The target was ribose 1,5-bisphosphate phosphokinase PhnN from Escherichia coli.

Target sequence: MMGKLIWLMGPSGSGKDSLLAELRLREQTQLLVAHRYITRDASAGSENHIALSEQEFFTRAGQNLLALSWHANGLYYGVGVEIDLWLHAGFDVLVNGSRAHLPQARARYQSALLPVCLQVSPEILRQRLENRGRENASEINARLARAARYTPQDCHTLNNDGSLRQSVDTLLTLIHQKEKHHACL

Starting nanobody, numbered sequentially along the chain: QVQLQESGGGLVQAGGSLRLSCAASGSISSIRAMGWYRQAPGKEREFVAAILRSGSTRYRDSVKGRFTISRDNAKNTVYLQMNSLKPEDTAVYYCAALAKLSGDYYSYWGQGTQVTVSS

Structure prediction before any mutation:
Amino acid sequence: MMGKLIWLMGPSGSGKDSLLAELRLREQTQLLVAHRYITRDASAGSENHIALSEQEFFTRAGQNLLALSWHANGLYYGVGVEIDLWLHAGFDVLVNGSRAHLPQARARYQSALLPVCLQVSPEILRQRLENRGRENASEINARLARAARYTPQDCHTLNNDGSLRQSVDTLLTLIHQKEKHHACL
Amino acid sequence: QVQLQESGGGLVQAGGSLRLSCAASGSISSIRAMGWYRQAPGKEREFVAAILRSGSTRYRDSVKGRFTISRDNAKNTVYLQMNSLKPEDTAVYYCAALAKLSGDYYSYWGQGTQVTVSS
Repeated sequence: MMGKLIWLMGPSGSGKDSLLAELRLREQTQLLVAHRYITRDASAGSENHIALSEQEFFTRAGQNLLALSWHANGLYYGVGVEIDLWLHAGFDVLVNGSRAHLPQARARYQSALLPVCLQVSPEILRQRLENRGRENASEINARLARAARYTPQDCHTLNNDGSLRQSVDTLLTLIHQKEKHHACL
Repeated sequence: QVQLQESGGGLVQAGGSLRLSCAASGSISSIRAMGWYRQAPGKEREFVAAILRSGSTRYRDSVKGRFTISRDNAKNTVYLQMNSLKPEDTAVYYCAALAKLSGDYYSYWGQGTQVTVSS
């Protein structure tokens, strides 16, 4: 039985990177978090990615070794064809994805794709932004306005207002309920 | 941290058989699945067969009934028995392993072995 490819999306501040880190710590699960190939220094950011030079990235792309690839924010992103091995071995695979590139993922993986949008209520998002202390009130209001315009379509919503463990447990329950009857998985 | 070495490729006439071997070394206790992919010139690498740590197997539909994947745990080797070969099976066959190391999952590839099926 082929596993599901979970395409995890979410706005900035939704806790996506923290959720991914927590999932990687879980033992005994059939859910894997794929490493993305990124043309960014390995120590940069919170994602445990595979750092490539642009030259190596394009070499791999030209050899058909990337199942998915895209360009954003001056960087190149890829997911290796090895995720197909994982899916066919019966593992569910989670990718740190984006809404902009969801159509490419749908075209390749079709019914195996499970799109999930991580969301945080406006009240909790404001509190998290205020507690970080990096933005003034105007900047926080702008980020909240952008988050409010984020409207997921054709995906399952995963609330991340509570603890990371609660969010992980909810996600794993959703994946276990692998029903093809939902219009939005 | 996992090394894979394929062998057993070659030239065979249609209808013939080959057995591919993939020997694993290094952090072999970390391996969760092993399998075979193939890539013909100008095409994407495609899944052929996999065997999980549990012994469960998976096959691409076009090879079911013709190919058999198996494992010898004593030799840390996975085999692909390929019977009733067809010209469309011509490709470089790559061994792959999925391993969990230090809490993260990694994929490893062999260098590939050429299989050529003549009509």

All structures and binding outcomes described here were computed, not measured.

The first trial made Gly103→Ser + Tyr106→Phe in the binder's CDR3 loop, where Gly103 had grazed target Arg24 and Tyr106 had rested against target His35. The variant scored below the starting design. It had no reliable pose, so contacts could not explain the decline.

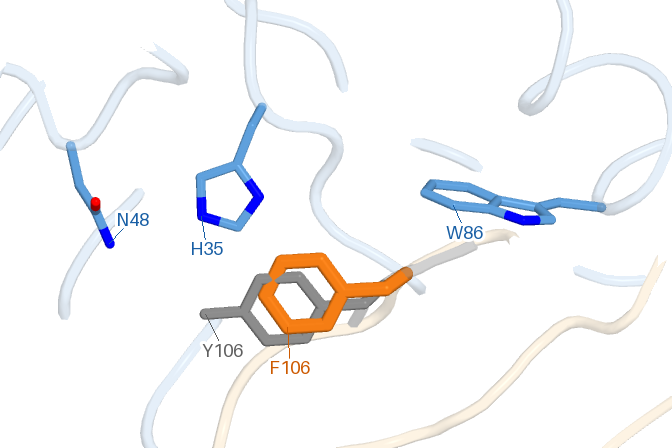
Tyr106→Phe, with the old side chain in gray, the new one in orange, and target His35, Asn48 and Trp86 in blue. Dashes in these pictures mark polar contacts in a single prediction; the description keeps to bonds found in a majority of the models.

Trial 2 combined Gly103→Ser + Tyr105→His, replacing the glycine near target Arg24 and a tyrosine that lay against target Leu32. It came out about level with the start and was not kept. Ser103 met target Leu25, and His105 reached target Trp86 as well as Leu32. Binder Arg32 gained a hydrogen bond to the backbone of target Thr29 and contact with Phe91, while binder Gln39 lost its bond to the backbone of target Gln63. These changes may have offset one another.

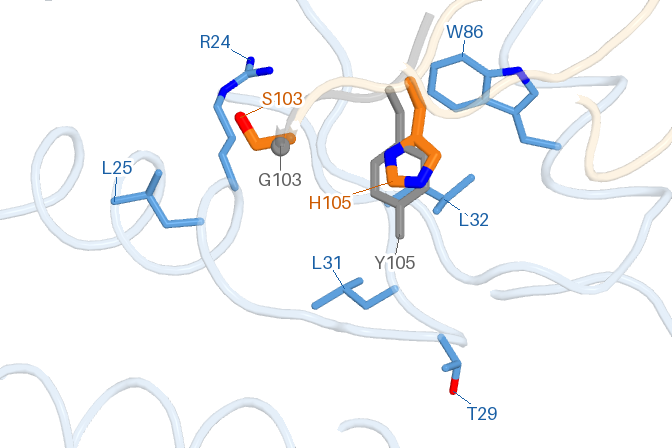
Tyr105→His + Gly103→Ser, shown with target Arg24, Leu25, Leu32 and Trp86.

Trial 3 introduced Leu98→Ile + Gly103→Asp + Asp104→Asn. Besides the glycine, this altered a CDR3 leucine seated among the target's hydrophobic Leu32, Trp86 and Phe91, and an aspartate that formed a salt bridge with target Arg24, touched His35 and hydrogen-bonded to Asn48. The variant scored about the same as the start and was set aside. Because its placement was uncertain, the tie was weak evidence that the substitutions were tolerated.

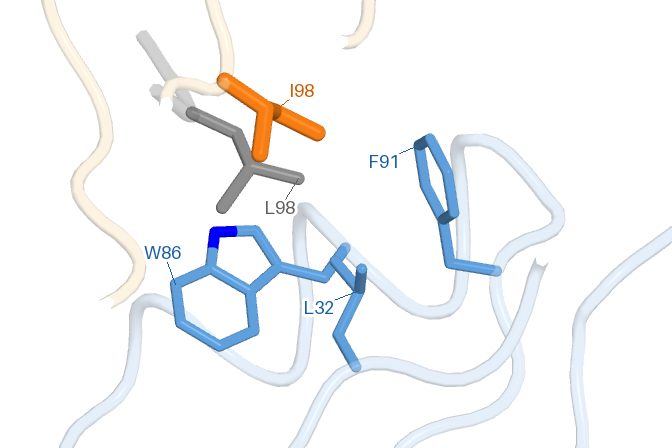
Leu98→Ile, shown with target Leu32, Trp86 and Phe91.

In trial 4, Gly103→Ser + Asp104→Arg changed both binder residues that touched target Arg24. The pair was predicted to destabilize the complex, and no dependable pose emerged. Replacing the acidic half of a salt bridge with a second positive charge could have caused repulsion.

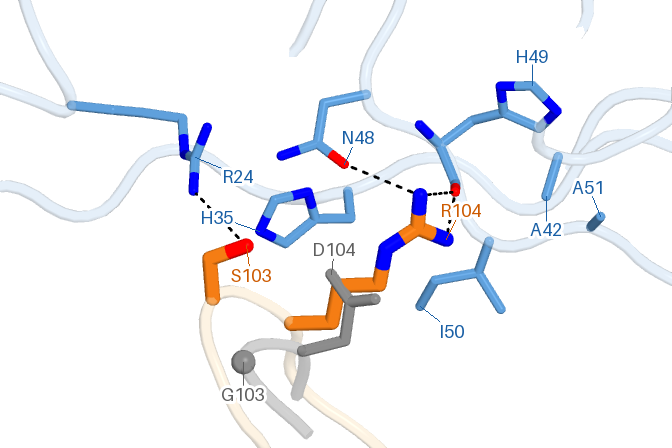
Asp104→Arg + Gly103→Ser, with the old binder overlaid on the new pose and target Arg24, His35 and Asn48 drawn.

Asp104→Glu + Tyr106→Ser, in trial 5, lengthened the acid paired with target Arg24 and removed the ring lying on target His35. This design came out behind the start in the prediction, without a well-defined binding mode. Glutamate may have been too long for the local polar contacts, or serine too small to cover the histidine.

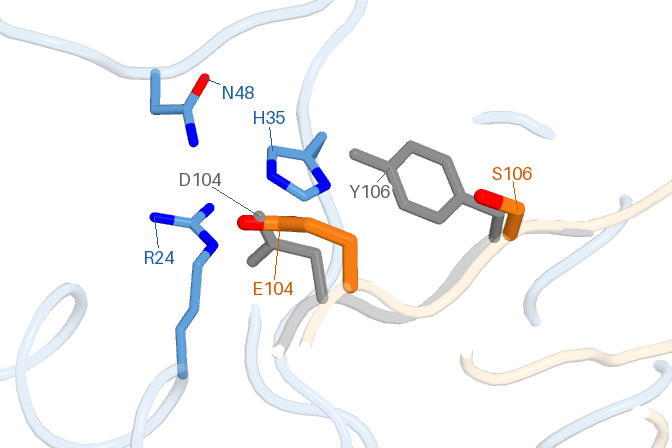
Asp104→Glu + Tyr106→Ser, shown with target Arg24, His35 and Asn48.

Trial 6 made Leu52→Ile + Leu98→Tyr + Gly103→Gln. Leu52, in CDR2, had contacted target Ala89, Leu98 the target's Leu32, Trp86 and Phe91, and Gly103 the edge of target Arg24. The variant scored below the start and could not be placed reliably. A larger, more polar tyrosine might have fitted the hydrophobic patch poorly, although its effect was not isolated.

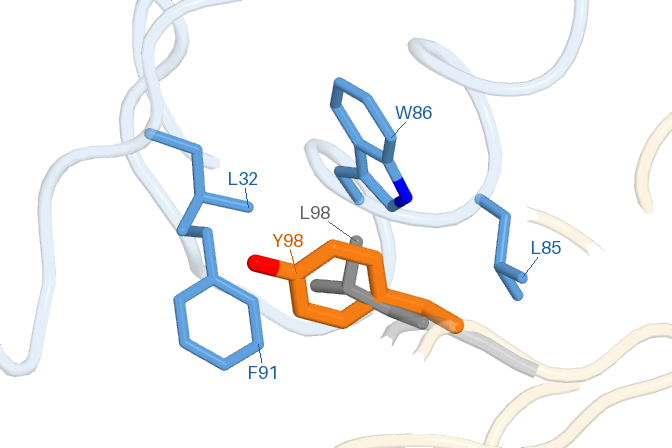
Leu98→Tyr, shown with target Leu32, Leu85, Trp86 and Phe91.

Trial 7, Tyr105→Arg + Tyr106→Ser, replaced the rings that met target Leu32 and His35, respectively. The prediction put it behind the start and left its pose unresolved. Exchanging two aromatic surfaces for a charged chain and a small polar one probably cost packing.

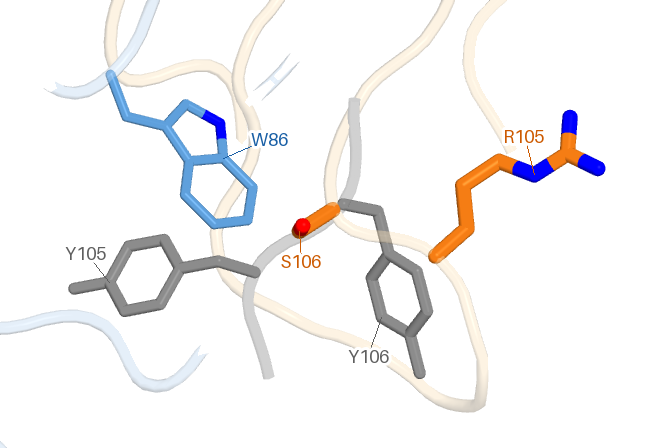
Tyr105→Arg + Tyr106→Ser, with the old binder overlaid on the new pose and target Trp86 drawn.

Trial 8 tested Asp104→Glu + Tyr106→Ser + Ser107→Val. Along with the two binder residues touching target His35, it changed a serine that lay against target Glu82 and Trp86 and hydrogen-bonded to the latter. The set was predicted to destabilize the complex and gave no trustworthy pose. The first two substitutions had already fared poorly together, so the trial revealed little about valine.

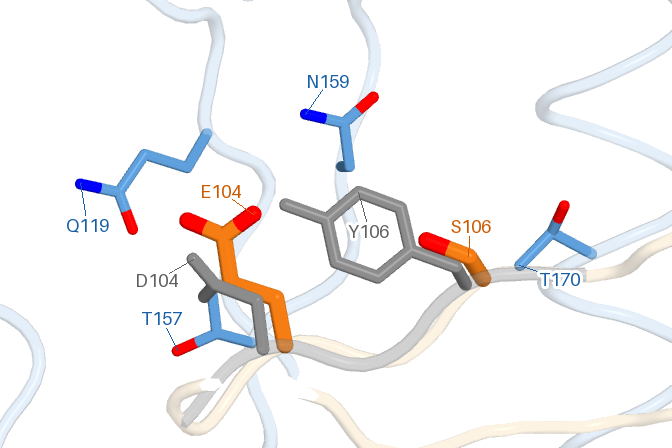
Asp104→Glu + Tyr106→Ser, with the old binder overlaid on the new pose and target Gln119, Thr157, Asn159 and Thr170 drawn.

In trial 9, Arg58→Lys + Tyr105→Phe altered a CDR2 contact with target His88 and the CDR3 contact with target Leu32. The design scored below the start. Its position was uncertain, leaving no structural explanation for the cost of two conservative substitutions.

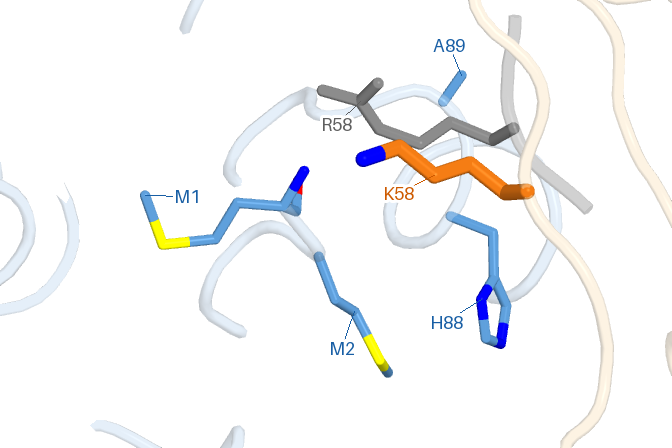
Arg58→Lys, shown with target Met1, Met2, His88 and Ala89.

Trial 10 made Gly103→Ser + Tyr105→His + Tyr106→Phe, at positions that had touched target Arg24, Leu32 and His35, respectively. It came out ahead in the prediction and became the best design so far. Ser103 brushed target Arg24 and Leu25, His105 lay against target Leu32 and Trp86, and Phe106 kept the contact with target His35. Binder Arg32 again engaged the target's Thr29 backbone and Phe91. Neither ring substitution had helped when paired only with Ser103, which suggested that the two depended on each other, perhaps through the shape of the loop.

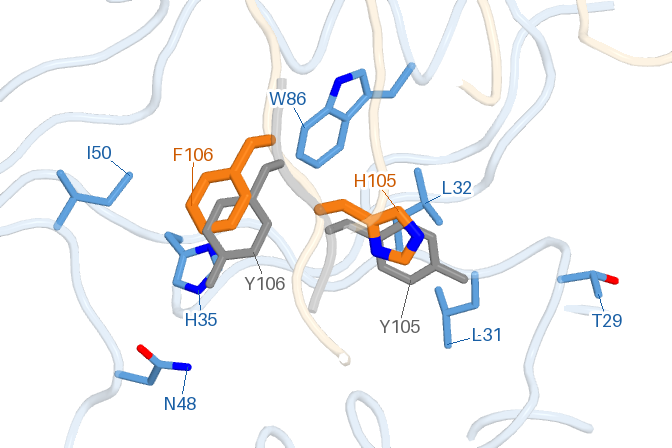
Tyr105→His + Tyr106→Phe, shown with target Leu32, His35, Ile50 and Trp86.

From that design, trial 11 introduced Arg32→Leu + Phe106→Met, replacing the CDR1 arginine at target Thr29 and Phe91 and the ring at target His35. It scored about level with the best design so far and was not retained. Both new side chains made only light contact, and the salt bridge from binder Asp104 to target Arg24 disappeared, as did the contacts of binder Arg58 and His105 with target His88 and Trp86, respectively. Compensation may have come from binder Ala50 and Leu52, which now met target Ala89 and Phe91, and from a hydrogen bond between binder Lys100 and the backbone of target Arg26.

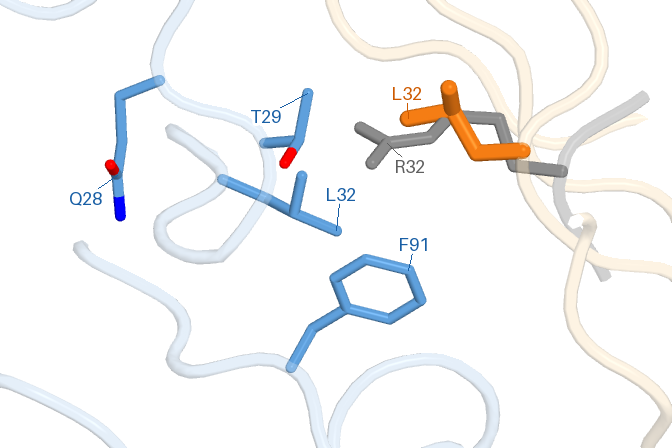
Arg32→Leu, shown with target Gln28, Thr29, Leu32 and Phe91.

Trial 12, Arg32→Gln + His105→Ile, changed the same arginine and the histidine lying against target Leu32 and Trp86. It fell behind the best design so far in the prediction, with no reliable pose. The shorter glutamine may have missed the backbone of target Thr29, or the branched isoleucine may have fitted less well than a flat ring.

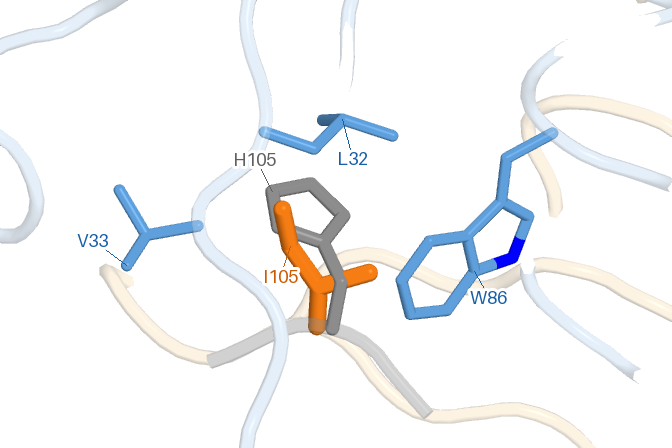
His105→Ile, shown with target Leu32, Val33 and Trp86.

Phe106→Ser + Ser107→Val, in trial 13, replaced the ring on target His35 and the serine that touched target Glu82 and hydrogen-bonded to Trp86. The variant scored far below the best design so far, and its contacts could not be assigned. Every design with Ser106 had lost ground, consistent with a need for bulk there, though that substitution was never made alone.

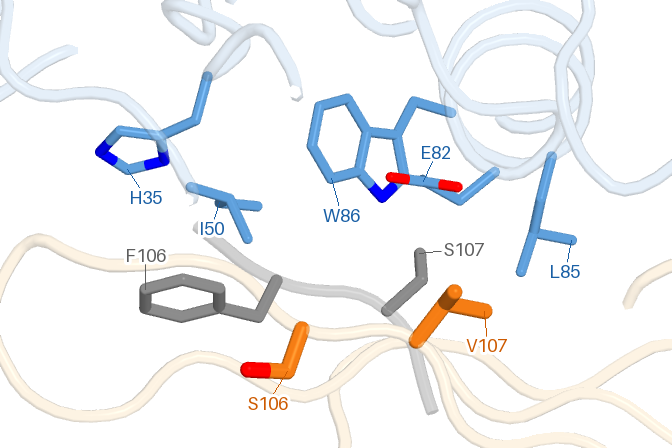
Ser107→Val + Phe106→Ser, shown with target His35, Ile50, Glu82 and Trp86.

Trial 14 made Leu98→Ile + Ser103→Asp + His105→Met. Leu98 and His105 had shared target Leu32 and Trp86, while Ser103 had skimmed target Arg24 and Leu25. The combination was predicted to destabilize the complex greatly, and no clear pose resulted. Reshaping two side chains on one hydrophobic patch may have spoiled the fit, but the added charge could also have contributed.

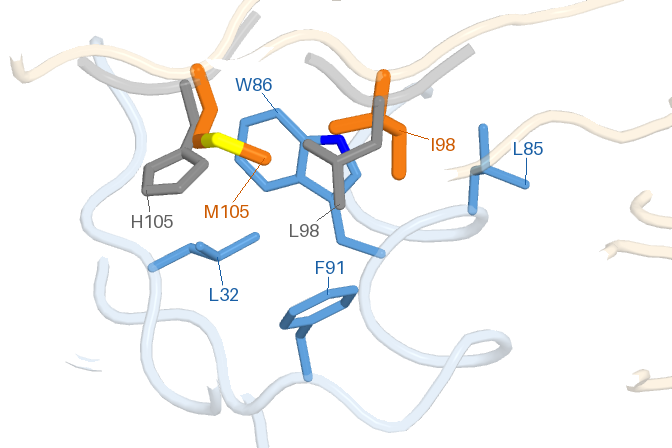
Leu98→Ile + His105→Met, shown with target Leu32, Leu85, Trp86 and Phe91.

Trial 15 paired Ala33→Val + Ser107→Val. Ala33, in CDR1, had only just reached target Ala89, and Ser107 had contacted target Glu82 and hydrogen-bonded to Trp86. The variant came out far ahead in the prediction and became the best design so far. Val33 nestled against target Leu85, Ala89 and Phe91, while Val107 stayed on target Glu82 but gave up the hydrogen bond. Binder Tyr37 and Glu44 gained contact with target Val81, Tyr37 left target Asp84, and binder Ser103 settled against target Arg24. Burying more nonpolar surface probably outweighed the lost bond, although the two valines' contributions could not be separated.

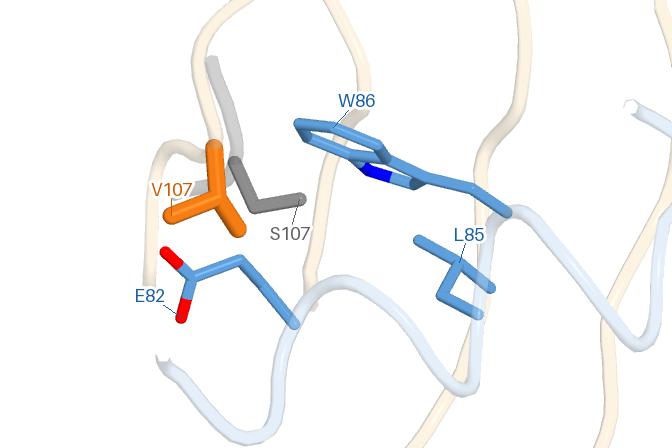
Ser107→Val, shown with target Glu82, Leu85 and Trp86.

In trial 16, Arg32→Tyr + Val33→Ser + Ser103→Asp replaced the arginine bonded to target Thr29, the valine on target Leu85, Ala89 and Phe91, and the serine against target Arg24. It scored far below the best design so far and lacked a dependable pose. Losing the arginine's hydrogen bond or placing a hydroxyl against a nonpolar surface could have been responsible.

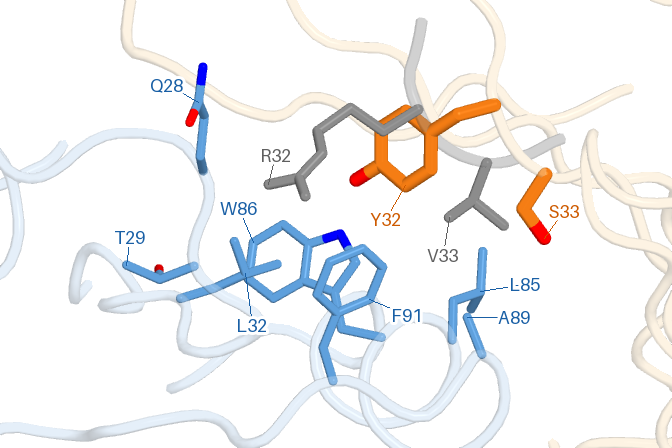
Arg32→Tyr + Val33→Ser, shown with target Thr29, Leu85, Ala89 and Phe91.

Trial 17 made Ser30→Gly + Met34→Val in CDR1, where neither residue had held a consistent contact with the target. The pair was predicted to stabilize the complex relative to the best design so far and was kept. The new residues made no steady contact either. Binder Tyr37 regained target Asp84 and binder Trp109 reached target Leu65, while binder Gln39 lost its bond to the backbone of target Gln63 and binder Glu44 left target Val81. The benefit was presumably indirect, perhaps arising from a change in loop conformation.

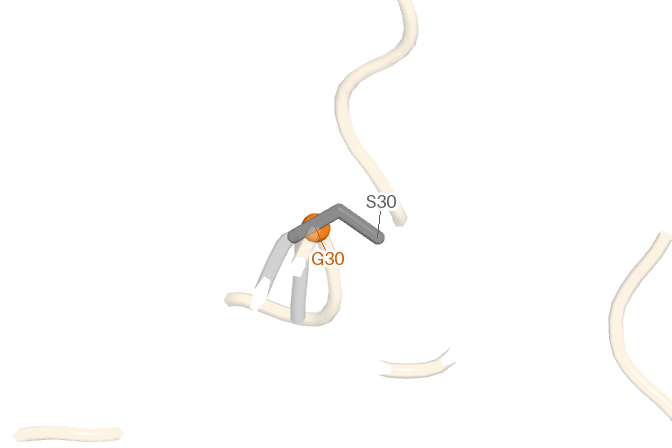
Ser30→Gly, with no target residue near enough to be drawn.

The design from trial 17 was the best overall. Carrying Ser30→Gly + Ala33→Val + Met34→Val + Gly103→Ser + Tyr105→His + Tyr106→Phe + Ser107→Val, it scored far above the start and had a confidently predicted interface.

Final sequence: QVQLQESGGGLVQAGGSLRLSCAASGSISGIRVVGWYRQAPGKEREFVAAILRSGSTRYRDSVKGRFTISRDNAKNTVYLQMNSLKPEDTAVYYCAALAKLSSDHFVYWGQGTQVTVSS

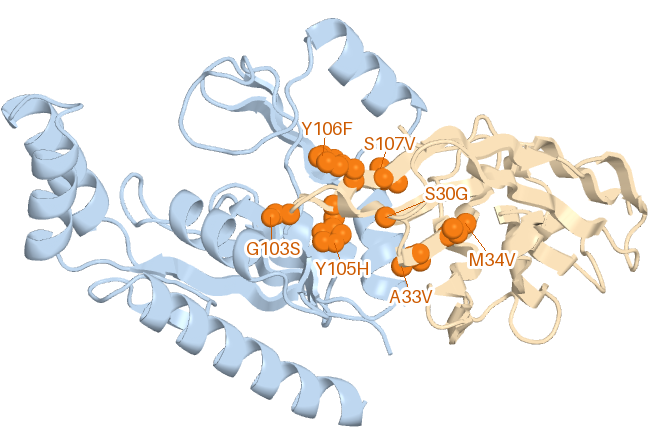
The whole final complex, with the target in pale blue, the binder in pale orange and side chains that differ from the start as orange spheres.

Overall, the predictions favored a binder that covered the target's hydrophobic patch of Leu32, Leu85, Trp86, Ala89 and Phe91 with moderately sized aliphatic side chains, namely Val33, Leu52 and Leu98. Beside these, they favored binder His105 on target Leu32 in combination with binder Phe106 on target His35 and Ile50. Binder position 107 needed no hydrogen bond, at least alongside Val33.

Polar contacts completed the modelled site. Binder Asp104 and Lys100 formed salt bridges with target Arg24 and Glu27, and binder Arg32 bonded to the backbone of target Thr29, although one variant held level without the Arg24 and Thr29 links. The framework, which was never varied, placed Tyr37, Phe47 and Trp109 along the target helix from Val81 to His88 and paired Glu44 with target Arg108.

The predictions disfavored designs with serine at binder position 33 or 106, tyrosine at 98, arginine or glutamate at 104, or a side chain without a ring at 105. Each of these was tested only alongside other substitutions, so the case for avoiding any one of them remained an inference.